Antibody Fv designs against ribosomal-protein-alanine N-acetyltransferase

The target was ribosomal-protein-alanine N-acetyltransferase from Pseudovibrio sp. Tun.PSC04-5.I4: MATIPIPQTVHIHELAESDAIDLLKFERANKSFFEKWVPARTEDYFELESLKEIIRELVMDEDHFFLVRNEEYQLIGRINLRAAGASTDGGAELGYRIGEAFGGKGFAKASTLALIQHLKAEGGPSSLIAFAAVNNPASSSVLKACGFQQDATGTKSVQLNDQTLTLHKYTRLLEA

The starting Fv, numbered sequentially along each chain, was: VH: EVQLLESGGDLIQPGGSLRLSCAASGVTSSFLQTSWVRQAPGKGLEWVSIIYASGKIYYADSVKGRFTISRDNSKNTLYLQMHSLRAEDTAVYYCARYLYSRYKIVWGKGTTVTVSS VL: DIVMTQSPSFLSASVGDRVTITCRASQGIKNHLAWYQQKPGKAPKLLIQAAAIFQSGVPSRFSGSGSGTEFTLTISSLQPEDFATYYCQQYDSSPYTFGQGTKVEIK

All structures and binding outcomes here were predicted by computation, not measured.

The first mutant carried heavy Q33->Y, replacing a CDR-H1 glutamine that lay against target T42 and hydrogen-bonded to it. The edit was expected to reduce affinity sharply, and the starting design remained the current lead. No reliable binding mode emerged, perhaps because the ring was too bulky for the site.

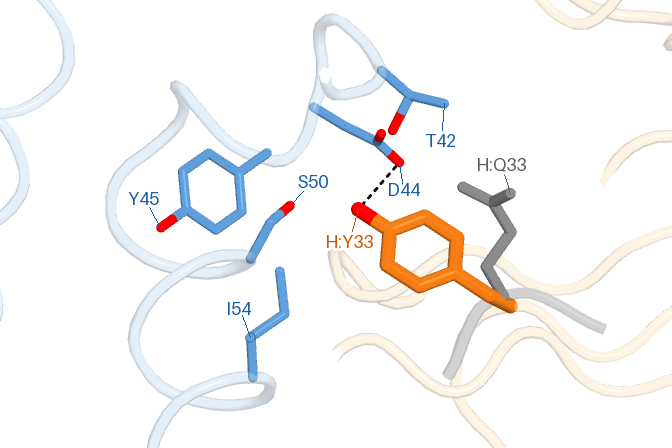
Heavy Q33->Y near target T42 and D44, with the old side chain gray, the new one orange and target residues blue. Here and below, any dashes link polar atoms that lie close in one sampled model; the discussion ignores those that don't recur across predictions.

Heavy Y52->R replaced a CDR-H2 tyrosine resting against target D44. Affinity was expected to stay about the same, and the edit was not kept. The arginine formed salt bridges with target E43 and D44, but heavy Q33 lost target T42 and heavy A53 lost its packing with target S50, which may have cancelled the benefit.

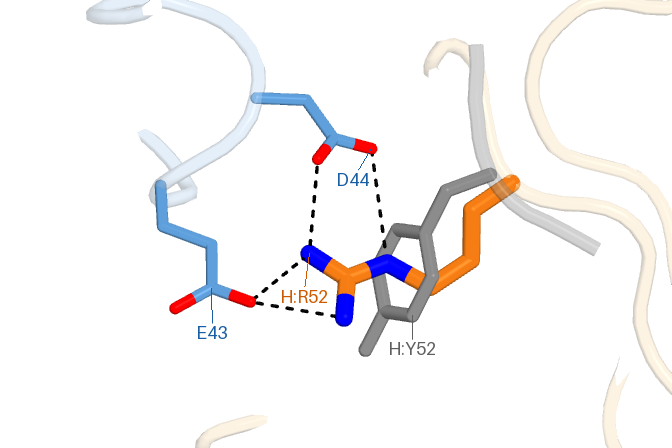
Heavy Y52->R beside target E43 and D44.

The next mutant combined light Q49->R, I53->V and D92->L. Light Q49 had grazed target P39, light I53 had packed against it, and light D92 had brushed target E43. Together they were expected to reduce affinity greatly and were dropped. Both light R49 and V53 touched the proline, while heavy Y100 lost a backbone hydrogen bond to target R41. These modest shifts did not explain so large a drop.

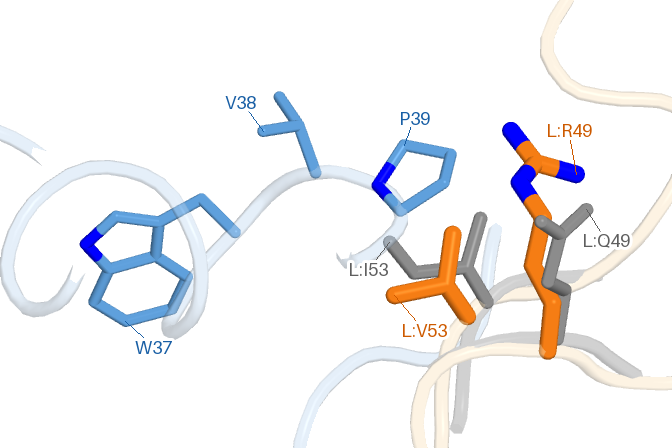
Light I53->V and Q49->R near target W37, V38 and P39, with the old binder laid onto the new pose.

Heavy R102->V removed a CDR-H3 arginine that formed a salt bridge with target D63 and lay against target R82 despite their like charges. This was expected to reduce affinity severely and was discarded. The complex could not be modelled with confidence, plausibly because valine had neither the charge nor the reach to engage the aspartate.

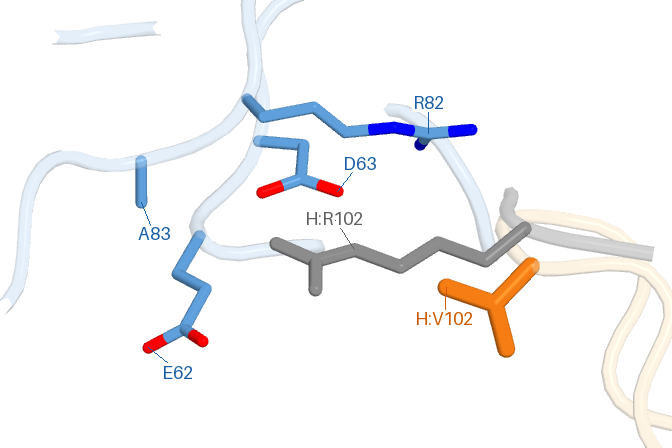
Heavy R102->V near target E62, D63 and R82.

Heavy R102->E reversed the charge of that same arginine between target D63 and R82. It was expected to reduce affinity greatly and was not kept. Again the placement was uncertain. Glutamate might have paired with target R82, but the nearby acids, target E62 and D63, probably mattered more.

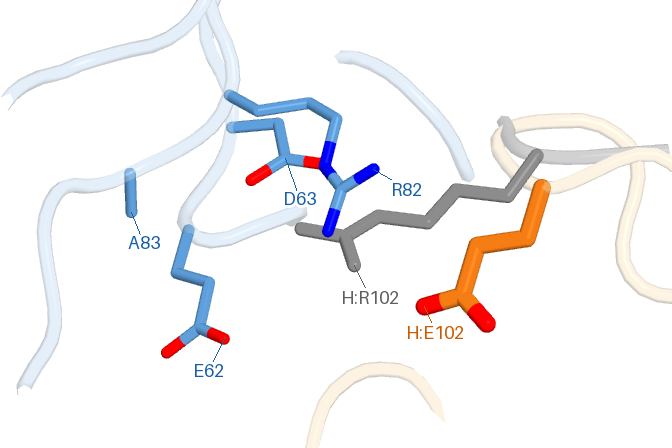
Heavy R102->E near target E62, D63 and R82.

Heavy Q33->W and A53->P came with light F54->L. Heavy Q33 had bonded to target T42, heavy A53 had touched target S50 and made a backbone hydrogen bond with target D44, and light F54 had skimmed target S157 and Q159. The set was expected to reduce affinity steeply and was dropped. No dependable structure resulted. Given the earlier tyrosine, a large ring at heavy 33 was the likeliest cause, though it was not isolated.

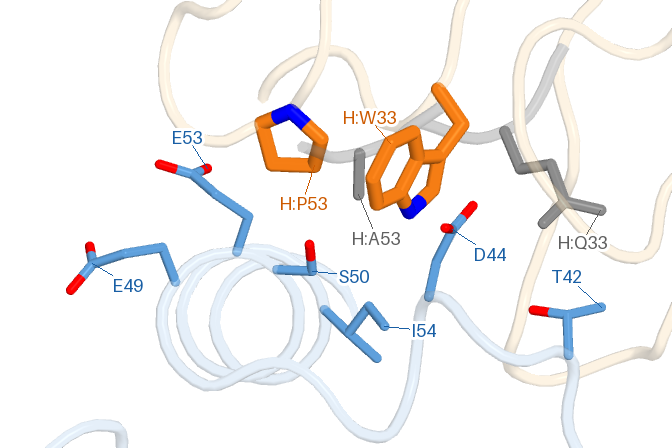
Heavy A53->P and Q33->W near target T42, D44, S50 and E53.

Another mutant joined heavy S54->V with light H32->L and F54->L. The serine had made a backbone hydrogen bond with target S50, the histidine had rested on target A40, and the phenylalanine had skimmed target S157 and Q159. This combination was expected to enhance affinity and became the current lead. Heavy V54 nestled against target E49 and S50, heavy A53 reached target E53, light L32 kept target A40, and light L54 had no steady contact. Better nonpolar packing may have helped, but no edit could be credited alone.

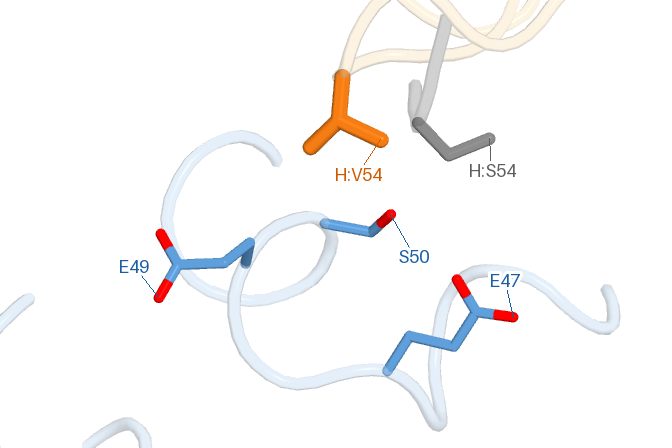
Heavy S54->V near target E47, E49 and S50.

Heavy Y52->S and V54->I were paired with light Y91->D. Heavy Y52 had hydrogen-bonded to target E43 and leaned on target D44, heavy V54 had met target E49 and S50, and light Y91 had grazed target T42. The mutant was expected to reduce affinity drastically and was set aside. It had no trustworthy binding mode. Shortening heavy 52 and adding an acid near an acidic patch were both plausible causes.

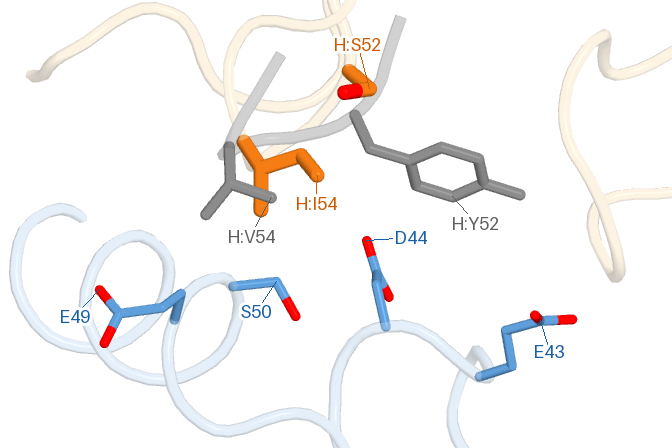
Heavy V54->I and Y52->S near target E43, D44, E49 and S50.

Heavy L32->K replaced a leucine seated against target E53, I54 and E57 on a helix. It was expected to reduce affinity, so the leucine stayed. Lysine gained a salt bridge with target E53 but lost target I54, suggesting that the hydrophobic contact was worth more than an ion pair.

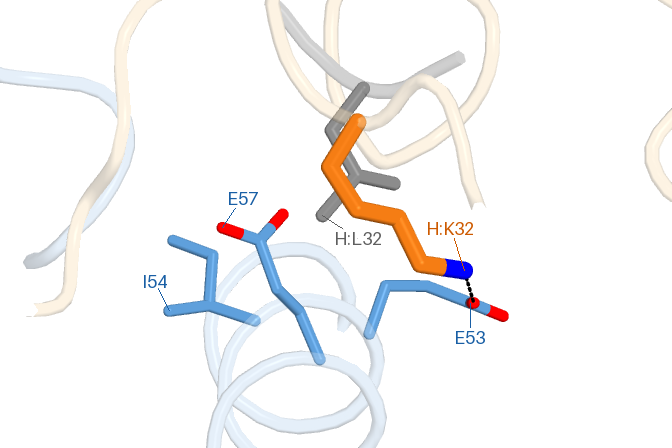
Heavy L32->K against target E53, I54 and E57.

Heavy A53->P and L99->S were tried with light A52->I. Heavy A53 had touched target E53, heavy L99 had brushed target E57, and light A52 had rested on target Q159. Expected to enhance affinity, this mutant became the current lead. The proline spanned target S50, E53 and I54, and heavy V27 gained target E62, while heavy V54 lost target S50. Heavy S99 had no steady contact, and light I52 only grazed target Q159 and L160. The proline's broader fit was a possible, unisolated explanation.

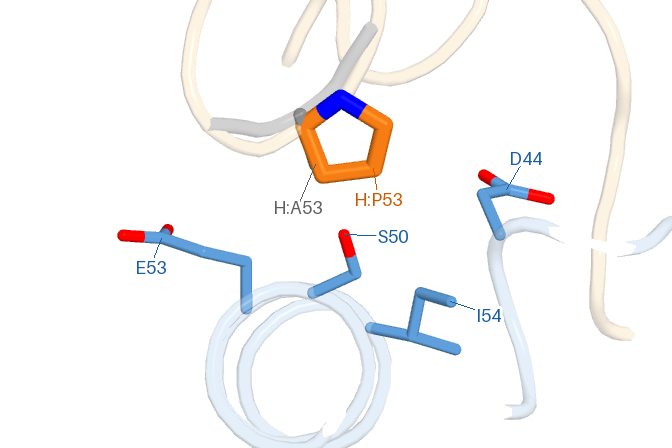
Heavy A53->P near target S50, E53 and I54.

Light I52->G removed the side chain that had been grazing target Q159 and L160. Affinity was expected to change little, and the edit was not adopted. The glycine formed a backbone-to-backbone hydrogen bond with target Q159, light I53 reached target V158, and light G66 bonded to target D162. Closer backbone contact apparently just offset the missing side chain.

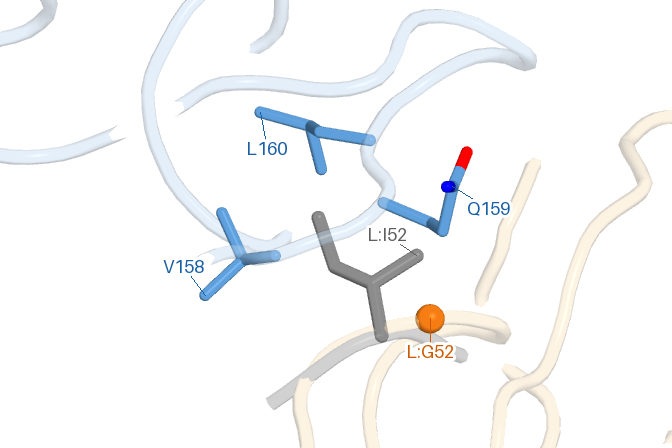
Light I52->G beside target V158, Q159 and L160.

Heavy Y52->R was tried again, now on the current lead, where the tyrosine still lay against target D44. This time it was expected to enhance affinity and was carried forward. Arginine again paired with target E43 and D44, and heavy K56 also formed a salt bridge with target D44, although heavy Q33 lost its hydrogen bonds. Positive charge suited this acidic patch, but its value seemed to depend on the surrounding residues.

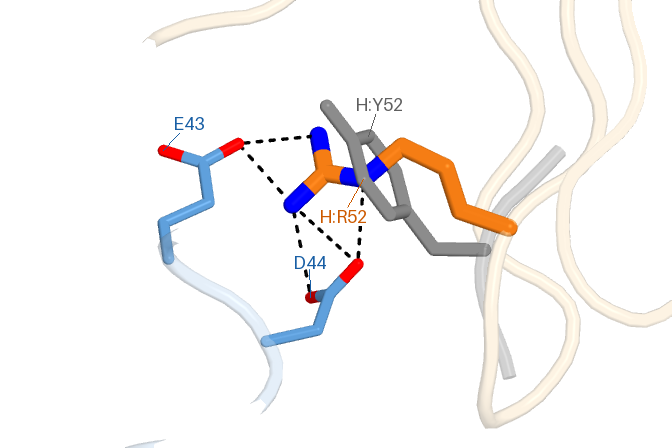
Heavy Y52->R beside target E43 and D44.

Heavy Y103->E and I105->F were combined with light I52->G. The tyrosine had covered target P39 and hydrogen-bonded to target R41 and R97, heavy I105 had no steady contact, and light I52 now lay against target Q159 and L160. The trio was expected to enhance affinity and became the current lead. Heavy E103 formed a salt bridge with target R41, heavy F105 made no steady contact, and light G52 bonded to the backbone of target Q159. Since the glycine had been neutral earlier, the new charge pair was a plausible but unproven contributor.

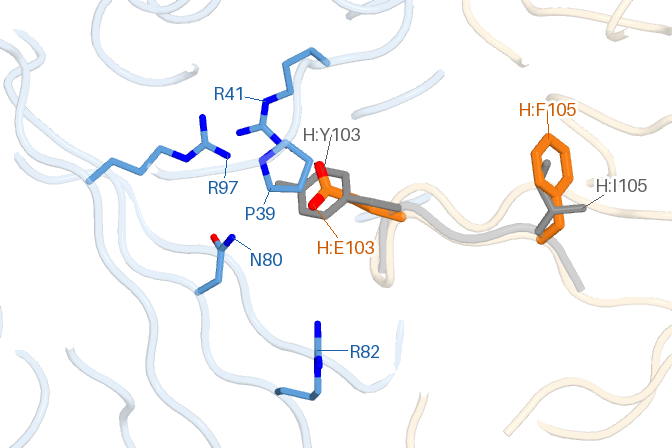
Heavy Y103->E and I105->F near target P39, R41 and R97.

Heavy S99->N and R102->Y came with light A50->V. The serine had brushed target E57, the arginine had touched target R82 and paired with target E62 and D63, and the alanine had rested on target P39. The mutant was expected to reduce affinity and was dropped. Heavy N99 only skimmed the target, and light V50 kept target P39. Heavy Y102 still touched target R82, but the salt bridges were gone, which probably outweighed new hydrogen bonds from heavy S101 and light N31.

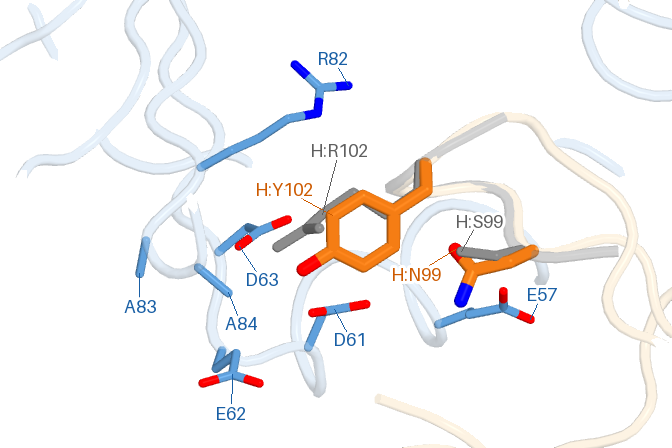
Heavy R102->Y and S99->N near target E57, E62, D63 and R82.

Heavy L32->K, R52->K and P53->H replaced, respectively, the leucine on target E53, I54 and E57, the arginine paired with target E43 and D44, and the proline against target D44 and S50. They were expected to reduce affinity greatly and were not kept. Heavy K32 paired with target E53 but again lost target I54, heavy K52 held only target E43, and heavy H53 met target S50 and E53. The lost packing and salt bridge may have compounded each other.

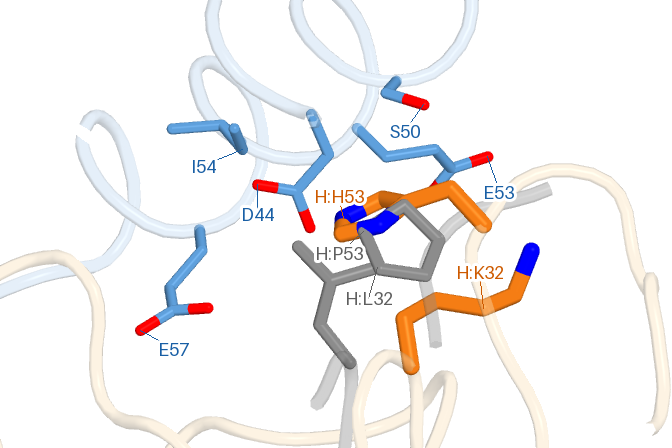
Heavy P53->H and L32->K near target D44, S50, E53 and I54.

Heavy Y98->N and R102->W were joined by light L32->I. Heavy Y98 had leaned on target T42, heavy R102 had engaged target E62, D63 and R82, and light L32 had touched target A40. This mutant was expected to reduce affinity sharply and was discarded. It could not be placed reliably, consistent with the cost of earlier replacements of heavy R102, though the other edits may have contributed.

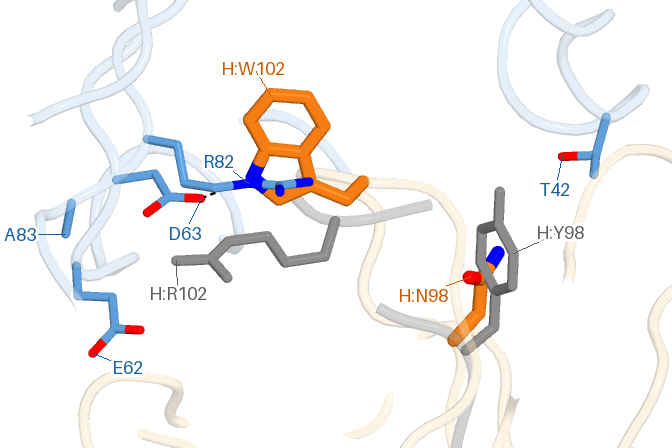
Heavy R102->W and Y98->N near target T42, E62, D63 and R82.

Light D92->G, S93->G and Y96->I altered CDR-L3, where only the aspartate among them had even brushed the target, at E43. They were expected to leave affinity essentially unchanged and were not adopted. None of the new residues made steady contact, which probably explained the tolerance. Elsewhere, heavy R52 lost its salt bridge with target E43 and heavy Y100 gained a hydrogen bond to target D44.

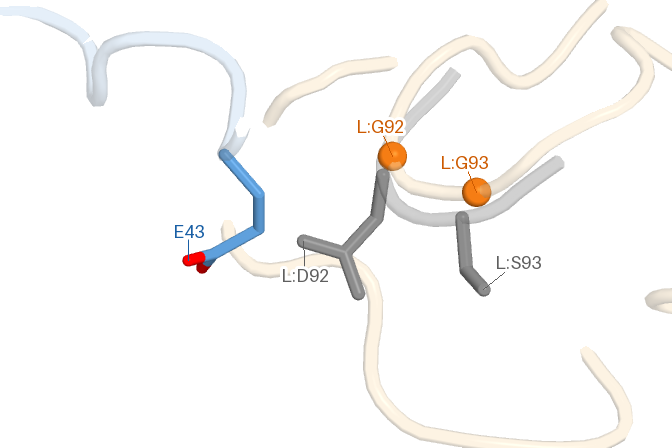
Light D92->G and S93->G near target E43.

The best design carried heavy Y52->R, A53->P, S54->V, L99->S, Y103->E and I105->F, with light H32->L, A52->G and F54->L. These edits were expected to enhance affinity greatly over the start, and the interface was modelled with confidence.

Its sequence was: VH: EVQLLESGGDLIQPGGSLRLSCAASGVTSSFLQTSWVRQAPGKGLEWVSIIRPVGKIYYADSVKGRFTISRDNSKNTLYLQMHSLRAEDTAVYYCARYSYSREKFVWGKGTTVTVSS VL: DIVMTQSPSFLSASVGDRVTITCRASQGIKNLLAWYQQKPGKAPKLLIQAAGILQSGVPSRFSGSGSGTEFTLTISSLQPEDFATYYCQQYDSSPYTFGQGTKVEIK

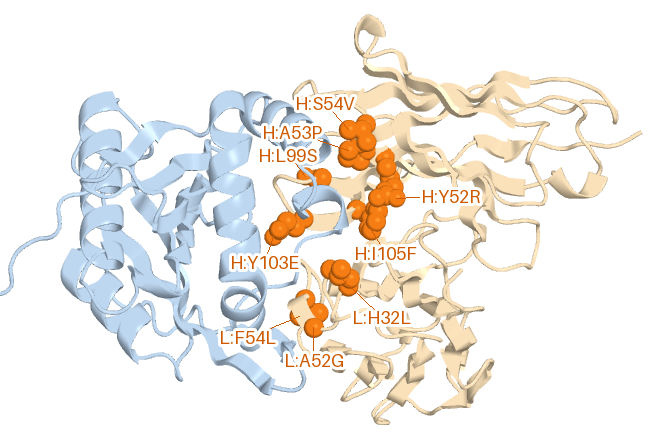
The final complex, with the target pale blue, the binder pale orange and side chains that differ from the start as orange spheres.

Overall, the predictions favored matching charges locally: arginine at heavy 102 for target E62 and D63, and, in the improved background, arginine at heavy 52 for target E43 and D44. Heavy R97 paired with target E57, and heavy E103, introduced alongside other edits, with target R41. Along the target helix from E49 to E57, they favored nonpolar residues, most clearly heavy L32, accompanied by heavy P53, V54 and Y100. The light chain added nonpolar contacts from L32, A50 and I53 to target P39 and A40, while light 52 accepted either isoleucine or glycine beside target Q159. The predictions argued against large aromatics at heavy 33, lysine at heavy 32, and every tested replacement of heavy R102.